Target: translation elongation factor-like protein from the Parcubacteria group (possibly a single domain of it).

Target sequence: MEKEIGKVVHYFDHVQAAVVALTADLKIGDTVKFVRHDEEVFHQKVESMQIEHKAVTEAKAGEETAIKVEHKVKQGTIVYKIEE

Starting nanobody, numbered sequentially along the chain: QVQLQESGGGLVQAGDSLRLSCTTSGSTFGILTMGWFRQAPGEEREFGASILPEGSTLYADSVKGRFTISRDNAKNTVYLQMNSLKAEDTAVYYCAARIYDRGMLPVRYRYWGQGTQVTVSS

The two are predicted to dock like this:
């Protein structure tokens, strides 16, 4: 089951982090899928999240969070959470 | 310091439209991300919509397609146009703001209005 949970609004190549603006809650351990043009680019487990340069274990809908990502993502990439 | 004041709430019937406004005080509106949140009795506050200074918008699934967030930077005002209202949309609606930082520094919403009640009768 997949739920749209946000959009990539920025990517930092040096540290391989995507800033995701959330429309649903996200926590460490969730599996997310990055999608462009209705095609999956990749998916991964969320293992690092930061807000205000501090590690957090969850972020709420409406917040932005920096997520360490395994691959470069473009601004505008849609993020889904894979549940179960 | 940023102060937010919501207006436009009221009692409407299911299927009606309503437009909320949120006016900011201070000179920083142009660098703020603005958001609308809502809280129904007995529920946690939930995200509705947000709009960045350059106009990019995000919506929660529950309102996508029915609600439209917009901003008028000349008037320091953000709007929420709510169409096809349902009883489930009954809540106190809060305007919120955070400083928009294009760097690595995601920040939490720091400024909140006092809320405006929207009641949708069935």
């Amino acid at each position: 089951m997949e739920k749209e949970i946000g959009k990539v609004v920025h990517y930092f190549d040096h540290v391989q982090a995507a800033v995701v603006a959330l429309t649903a809650d996200l926590k460490i351990g969730d599996t997310v899928k990055f999608v462009r043009h209705d095609e999956e680019v990749f998916h991964q487990k969320v293992e690092s999240m930061q807000i205000e340069h501090k590690a957090v274990t969850e972020a709420k809908a409406g917040e932005e969070t920096a997520i360490k990502v395994e691959h470069k993502v473009k601004q505008g990439t849609i993020v889904y959470k894979i549940e179960e | 310091q940023v102060q937010l004041q919501e207006s436009g709430g009221g009692l409407v019937q299911a299927g009606d439209s309503l437009r909320l406004s949120c006016t900011t005080s201070g000179s920083t509106f142009g660098i703020l991300t603005m958001g609308w949140f809502r809280q129904a009795p007995g529920e946690e506050r939930e995200f509705g919509a947000s709009i960045l200074p350059e106009g990019s918008t995000l919506y929660a699934d529950s309102v996508k397609g029915r609600f439209t967030i917009s901003r008028d930077n000349a008037k320091n005002t953000v709007y929420l146009q709510m169409n096809s209202l349902k009883a489930e949309d009954t809540a106190v609606y809060y305007c919120a703001a955070r400083i928009y930082d294009r760097g690595m520094l995601p920040v939490r919403y720091r400024y909140w209005g006092q809320g405006t009640q929207v009641t949708v009768s069935s």

All structures and outcomes here came from computational prediction and may not reflect real binding.

## Mutant 1: V107R

V107R replaced a CDR3 valine that rested against the target's Glu52. The mutant looked like a step backward in predicted binding, so the starting design remained the best so far. It had no reliable pose. Arginine could in principle pair with the glutamate, but may have been too long for this spot.

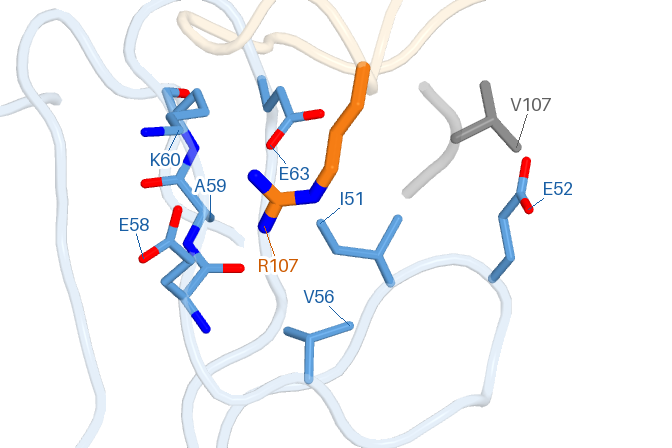
V107R overlaid on the earlier pose near target Ile51, Glu52 and Glu63, with the old side chain gray, the new one orange and target residues blue. In every panel, a dashed line is a polar contact in that particular model; the discussion ignores those that don't recur across predictions.

## Mutant 2: R98A

R98A shortened a CDR3 arginine that lay against the target's Glu64 and formed a salt bridge with it. This variant was predicted to engage the target less strongly than the best design so far, and was dropped. Its placement was uncertain, plausibly because alanine has neither the reach nor the charge to hold Glu64.

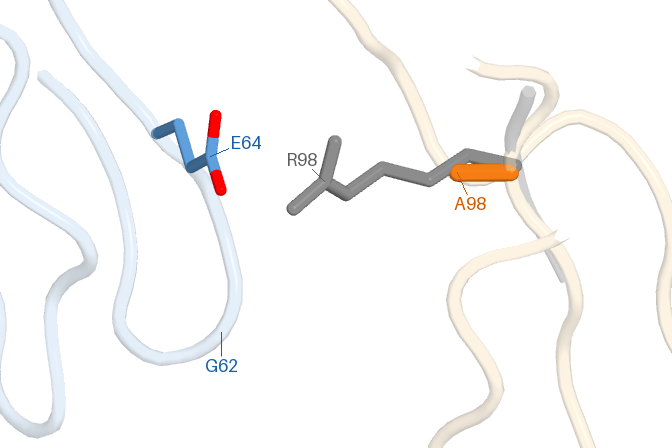
R98A overlaid on the earlier pose, with target Gly62 and Glu64.

## Mutant 3: P106S

P106S changed a CDR3 proline that nestled against the target's Val19, Glu64, Thr65 and Ala66 and made a backbone-to-backbone hydrogen bond with Glu52. Predicted binding deteriorated, and the proline stayed. No dependable pose emerged. Serine's hydroxyl may have been a poor match for the nonpolar Val19 and Ala66.

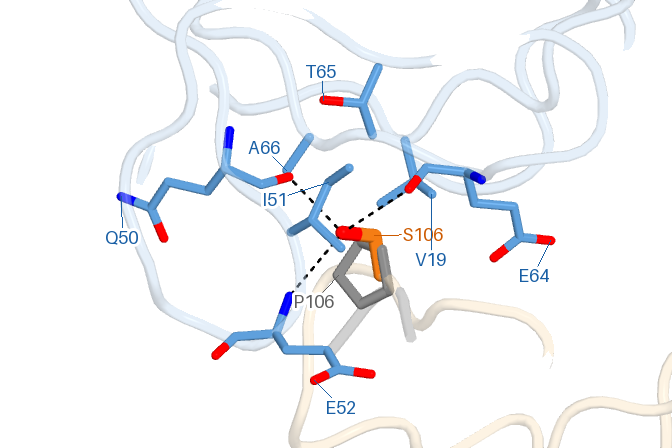
P106S with target Val19, Glu52, Glu64, Thr65 and Ala66.

## Mutant 4: G103T

G103T added a branched side chain at a CDR3 glycine that only grazed the target's His10 and Phe12. The computed result was a setback, and the change was discarded. The mutant could not be placed with confidence. Such faint contacts explain little, though the loop may need glycine's backbone freedom here.

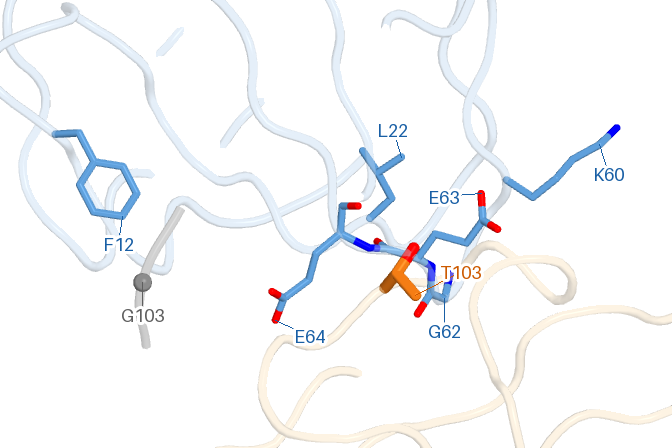
G103T overlaid on the earlier pose, with target residues including Phe12, Glu63 and Glu64.

## Mutant 5: L58D

L58D put a negative charge in place of a CDR2 leucine that leaned on the target's Lys7, Ala21 and Thr23. Modelled with the target, it seemed a weaker binder and was set aside. Its pose was unresolved. Despite the nearby lysine, aspartate probably made a poor substitute for hydrophobic contact with Ala21 and Thr23.

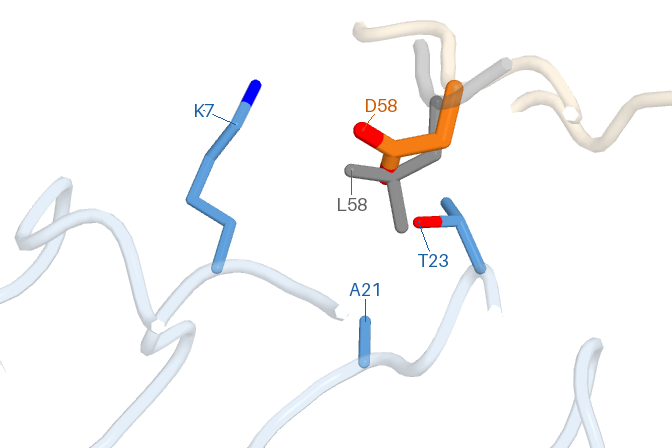
L58D with target Lys7, Ala21 and Thr23.

## Mutant 6: P106Q

P106Q placed a longer, polar side chain where the binder's proline met the target's Val19 and Glu64 through Ala66. In the prediction it looked like a step backward, and was not kept. There was no trustworthy pose. As with serine, a polar group may have been unwelcome here, and glutamine also needs more room.

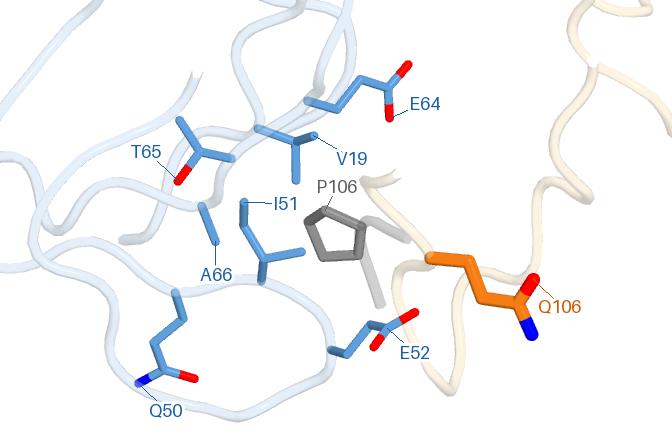
P106Q overlaid on the earlier pose, with target Val19, Glu52 and Glu64 through Ala66.

## Mutant 7: L58K

L58K brought a positive charge to the binder position touching the target's Lys7, Ala21 and Thr23. The variant was expected to bind less strongly than the best design so far, so leucine stayed. It found no settled position on the target. With both charges disfavored, the patch likely prefers a nonpolar partner.

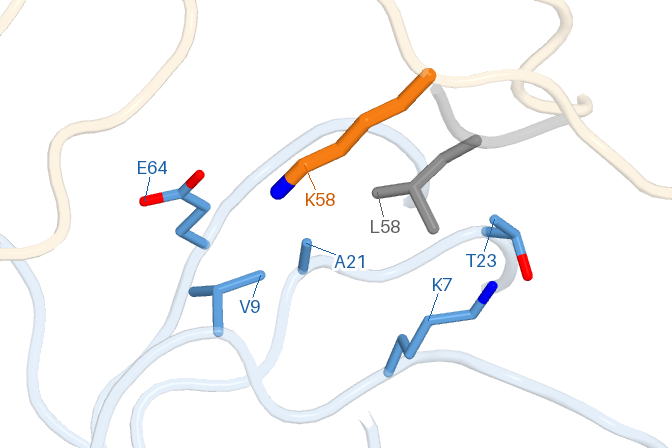
L58K with target Lys7, Val9, Ala21, Thr23 and Glu64.

## Mutant 8: V107W

V107W swapped the binder's valine beside target Glu52 for a large aromatic residue. Modelled binding deteriorated, and the change was dropped. The binding geometry was uncertain. Tryptophan and arginine share little besides size, which suggested that this position tolerates bulk poorly.

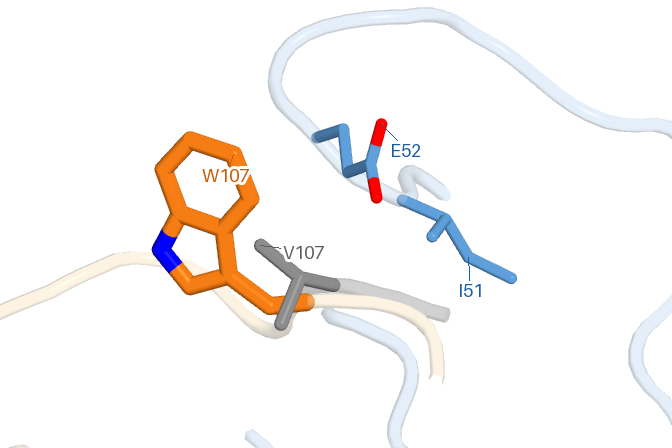
V107W with target Ile51 and Glu52.

## Mutant 9: M104Q

M104Q replaced a CDR3 methionine that only brushed the target's Phe12. The change was predicted to be neutral and was not carried forward. Glutamine made the same marginal contact, so this side chain probably contributed little to the interface.

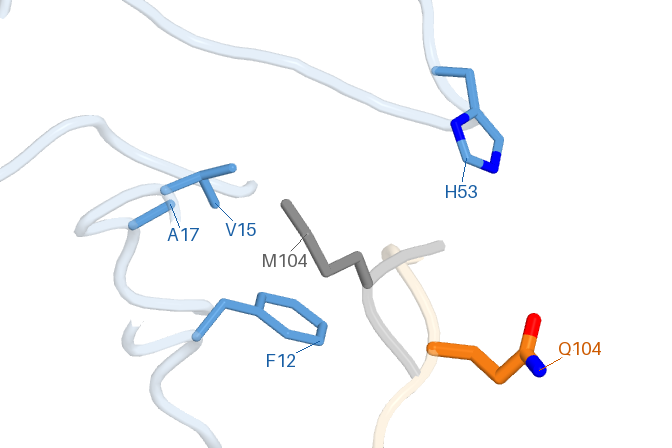
M104Q with target Phe12, Val15, Ala17 and His53.

## Mutant 10: R98Y

R98Y exchanged the arginine paired with target Glu64 for tyrosine. The modelled variant seemed a weaker binder, and arginine was retained. No convincing pose was found. Since a large neutral residue was disfavored just as a small one had been, the positive charge was probably what mattered.

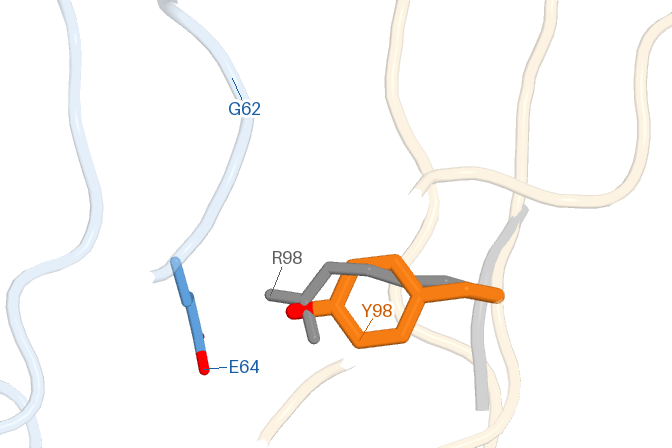
R98Y overlaid on the earlier pose, with target Gly62 and Glu64.

## Mutant 11: P106G

P106G removed the proline ring that sat against the target's Val19, Glu64, Thr65 and Ala66, next to the backbone bond with Glu52. For predicted binding this looked like a wash, and the starting design remained the best so far.

Gly106 kept the backbone bond but lost the ring's contacts, and the binder's Val107 came away from target Glu52. Meanwhile the binder's Met104 settled against target His53, and its Leu105 gained contact with Ala66 and a backbone-to-backbone hydrogen bond with Glu52. This rearrangement apparently made up for the missing ring, in a way that serine and glutamine may not have allowed.

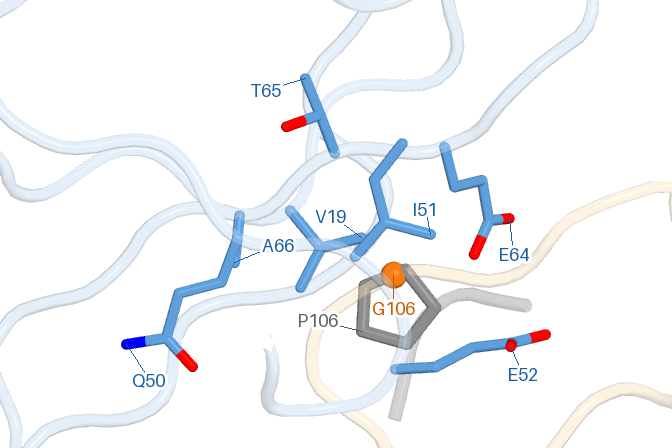
P106G with target Val19, Glu52, Glu64, Thr65 and Ala66.

## Mutant 12: L105Y

L105Y replaced a CDR3 leucine that rested on the target's His53. The variant was predicted to engage the target far more strongly, and became the best design so far. Tyr105 kept the His53 contact, extended to the target's Phe12, Gln50 and Ala66, and hydrogen-bonded to Gln50. A broad ring with a polar tip probably suited this site, which combines aromatic surface with a hydrogen-bonding amide.

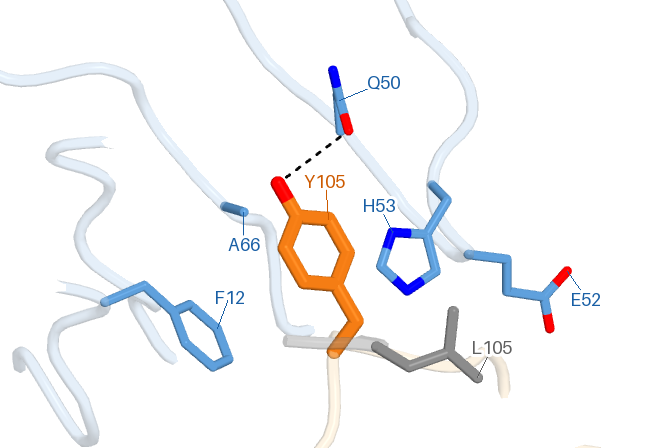
L105Y with target Phe12, Gln50, Glu52, His53 and Ala66.

## Mutant 13: R108V

R108V, made in the L105Y design, changed a CDR3 arginine that lay along the target's Ile51, made a backbone hydrogen bond to Glu52 and formed a salt bridge with Glu63. Predicted binding deteriorated sharply, and the change was discarded. The mutant lacked a reliable pose. Valine is hydrophobic, but is uncharged and was probably too short to replace arginine's contact with Ile51.

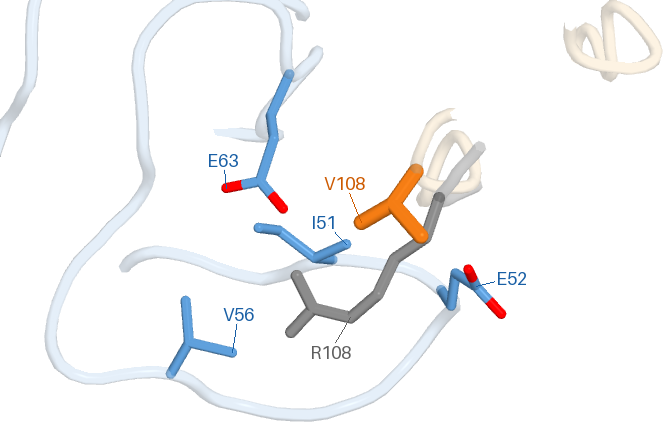
R108V with target Ile51, Glu52, Val56 and Glu63.

## Mutant 14: Y59F

Y59F removed the hydroxyl from a CDR2 tyrosine at the fringe of the target's Thr23. The computed effect was neutral, and L105Y remained the best design so far. Phenylalanine skimmed Thr23 in the same way, suggesting that the hydroxyl did little for the interface.

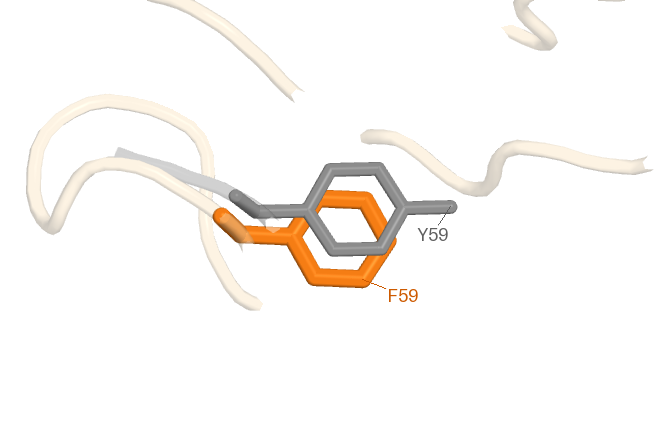
Y59F, with no target residue near enough to be drawn.

## Mutant 15: Y105T

Y105T shrank the binder's tyrosine that spanned the target's Phe12, Gln50, His53 and Ala66 and hydrogen-bonded to Gln50. In the modelled complex it seemed a weaker binder, so tyrosine stayed. Thr105 touched and hydrogen-bonded to His53 but reached none of the others. A hydroxyl alone was apparently no substitute for the ring's reach.

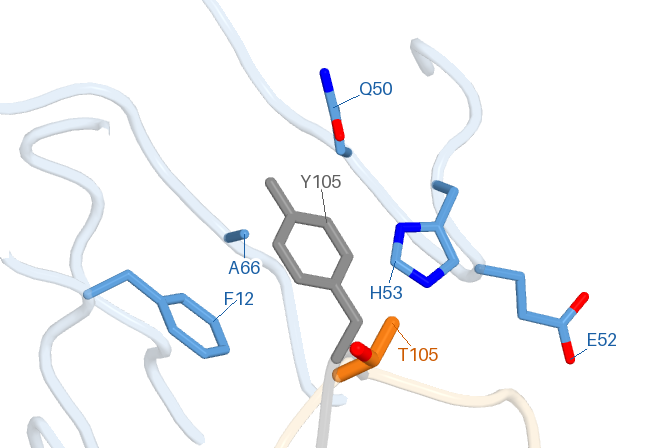
Y105T with target Phe12, Gln50, Glu52, His53 and Ala66.

## Mutant 16: R108Q

R108Q put a neutral, polar side chain in place of the arginine that engaged the target's Ile51, Glu52 and Glu63. It looked like a large step backward in predicted binding and was dropped. Gln108 preserved the backbone bond to Glu52, but the Ile51 contact and Glu63 salt bridge disappeared, as did the bond from the binder's Tyr105 to target Gln50. Together with the valine result, this suggested that arginine's length and charge help seat the whole loop.

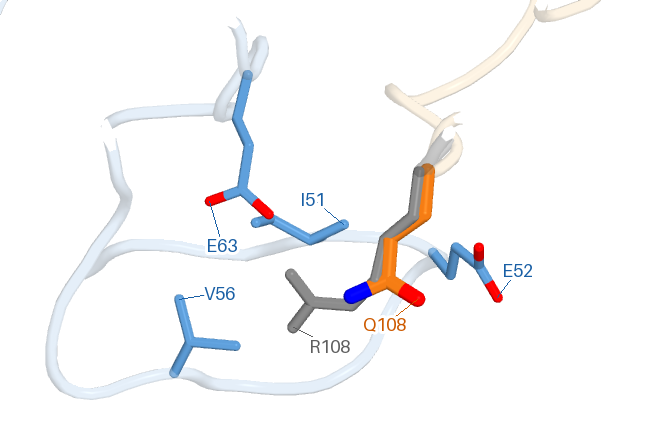
R108Q with target Ile51, Glu52, Val56 and Glu63.

## Mutant 17: L52F

L52F enlarged a leucine in the binder's CDR2 that had no consistent contact with the target. The variant was predicted to bind more strongly than the best design so far, and replaced it. Phe52 reached the target's Val9, and the likely gain was hydrophobic contact across a gap that leucine had left open.

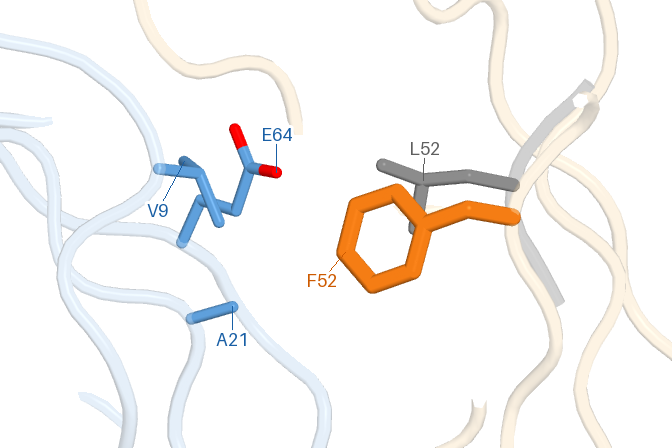
L52F with target Val9, Ala21 and Glu64.

## The final design

The best design overall was L52F/L105Y. It was predicted to bind far better than the starting nanobody, with moderate confidence in the modelled interface.

Final sequence: QVQLQESGGGLVQAGDSLRLSCTTSGSTFGILTMGWFRQAPGEEREFGASIFPEGSTLYADSVKGRFTISRDNAKNTVYLQMNSLKAEDTAVYYCAARIYDRGMYPVRYRYWGQGTQVTVSS

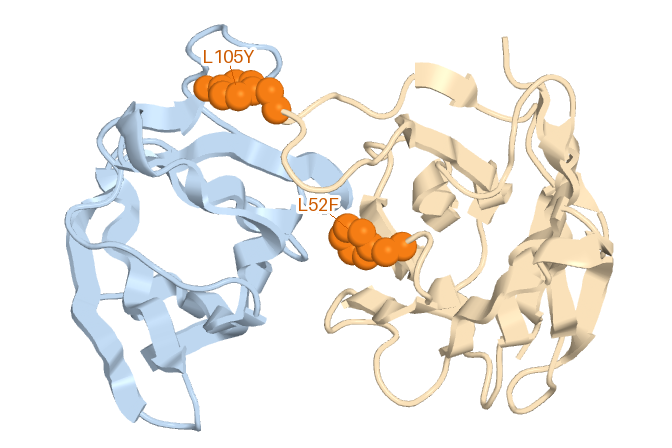
The whole final complex, with the target pale blue, the binder pale orange and the side chains changed by L52F/L105Y as orange spheres.

## What this target wants

The predictions favored a binder led by CDR3, with arginines at 98 and 108 pairing with the target's Glu64 and Glu63. They favored tyrosine at binder position 105, covering the target's Phe12, Gln50, Glu52, His53 and Ala66 and hydrogen-bonding to Gln50. Proline or glycine at 106 maintained the backbone bond to target Glu52, and a compact valine suited 107.

In CDR2, they favored hydrophobic side chains: phenylalanine at 52 against target Val9, and leucine at 58 against Ala21 and Thr23. The framework also took part in the final model, with Phe47 against the target's Thr23, Ala61 and Gly62, and Glu44 paired with Lys60, though neither binder position was varied. Binder positions 59 and 104 tolerated the conservative changes tried.

The predictions argued against replacing Arg108 or Arg98 with neutral residues, shrinking Tyr105, or introducing a charge at 58, a polar side chain at 106, bulk at 107 or threonine in place of Gly103.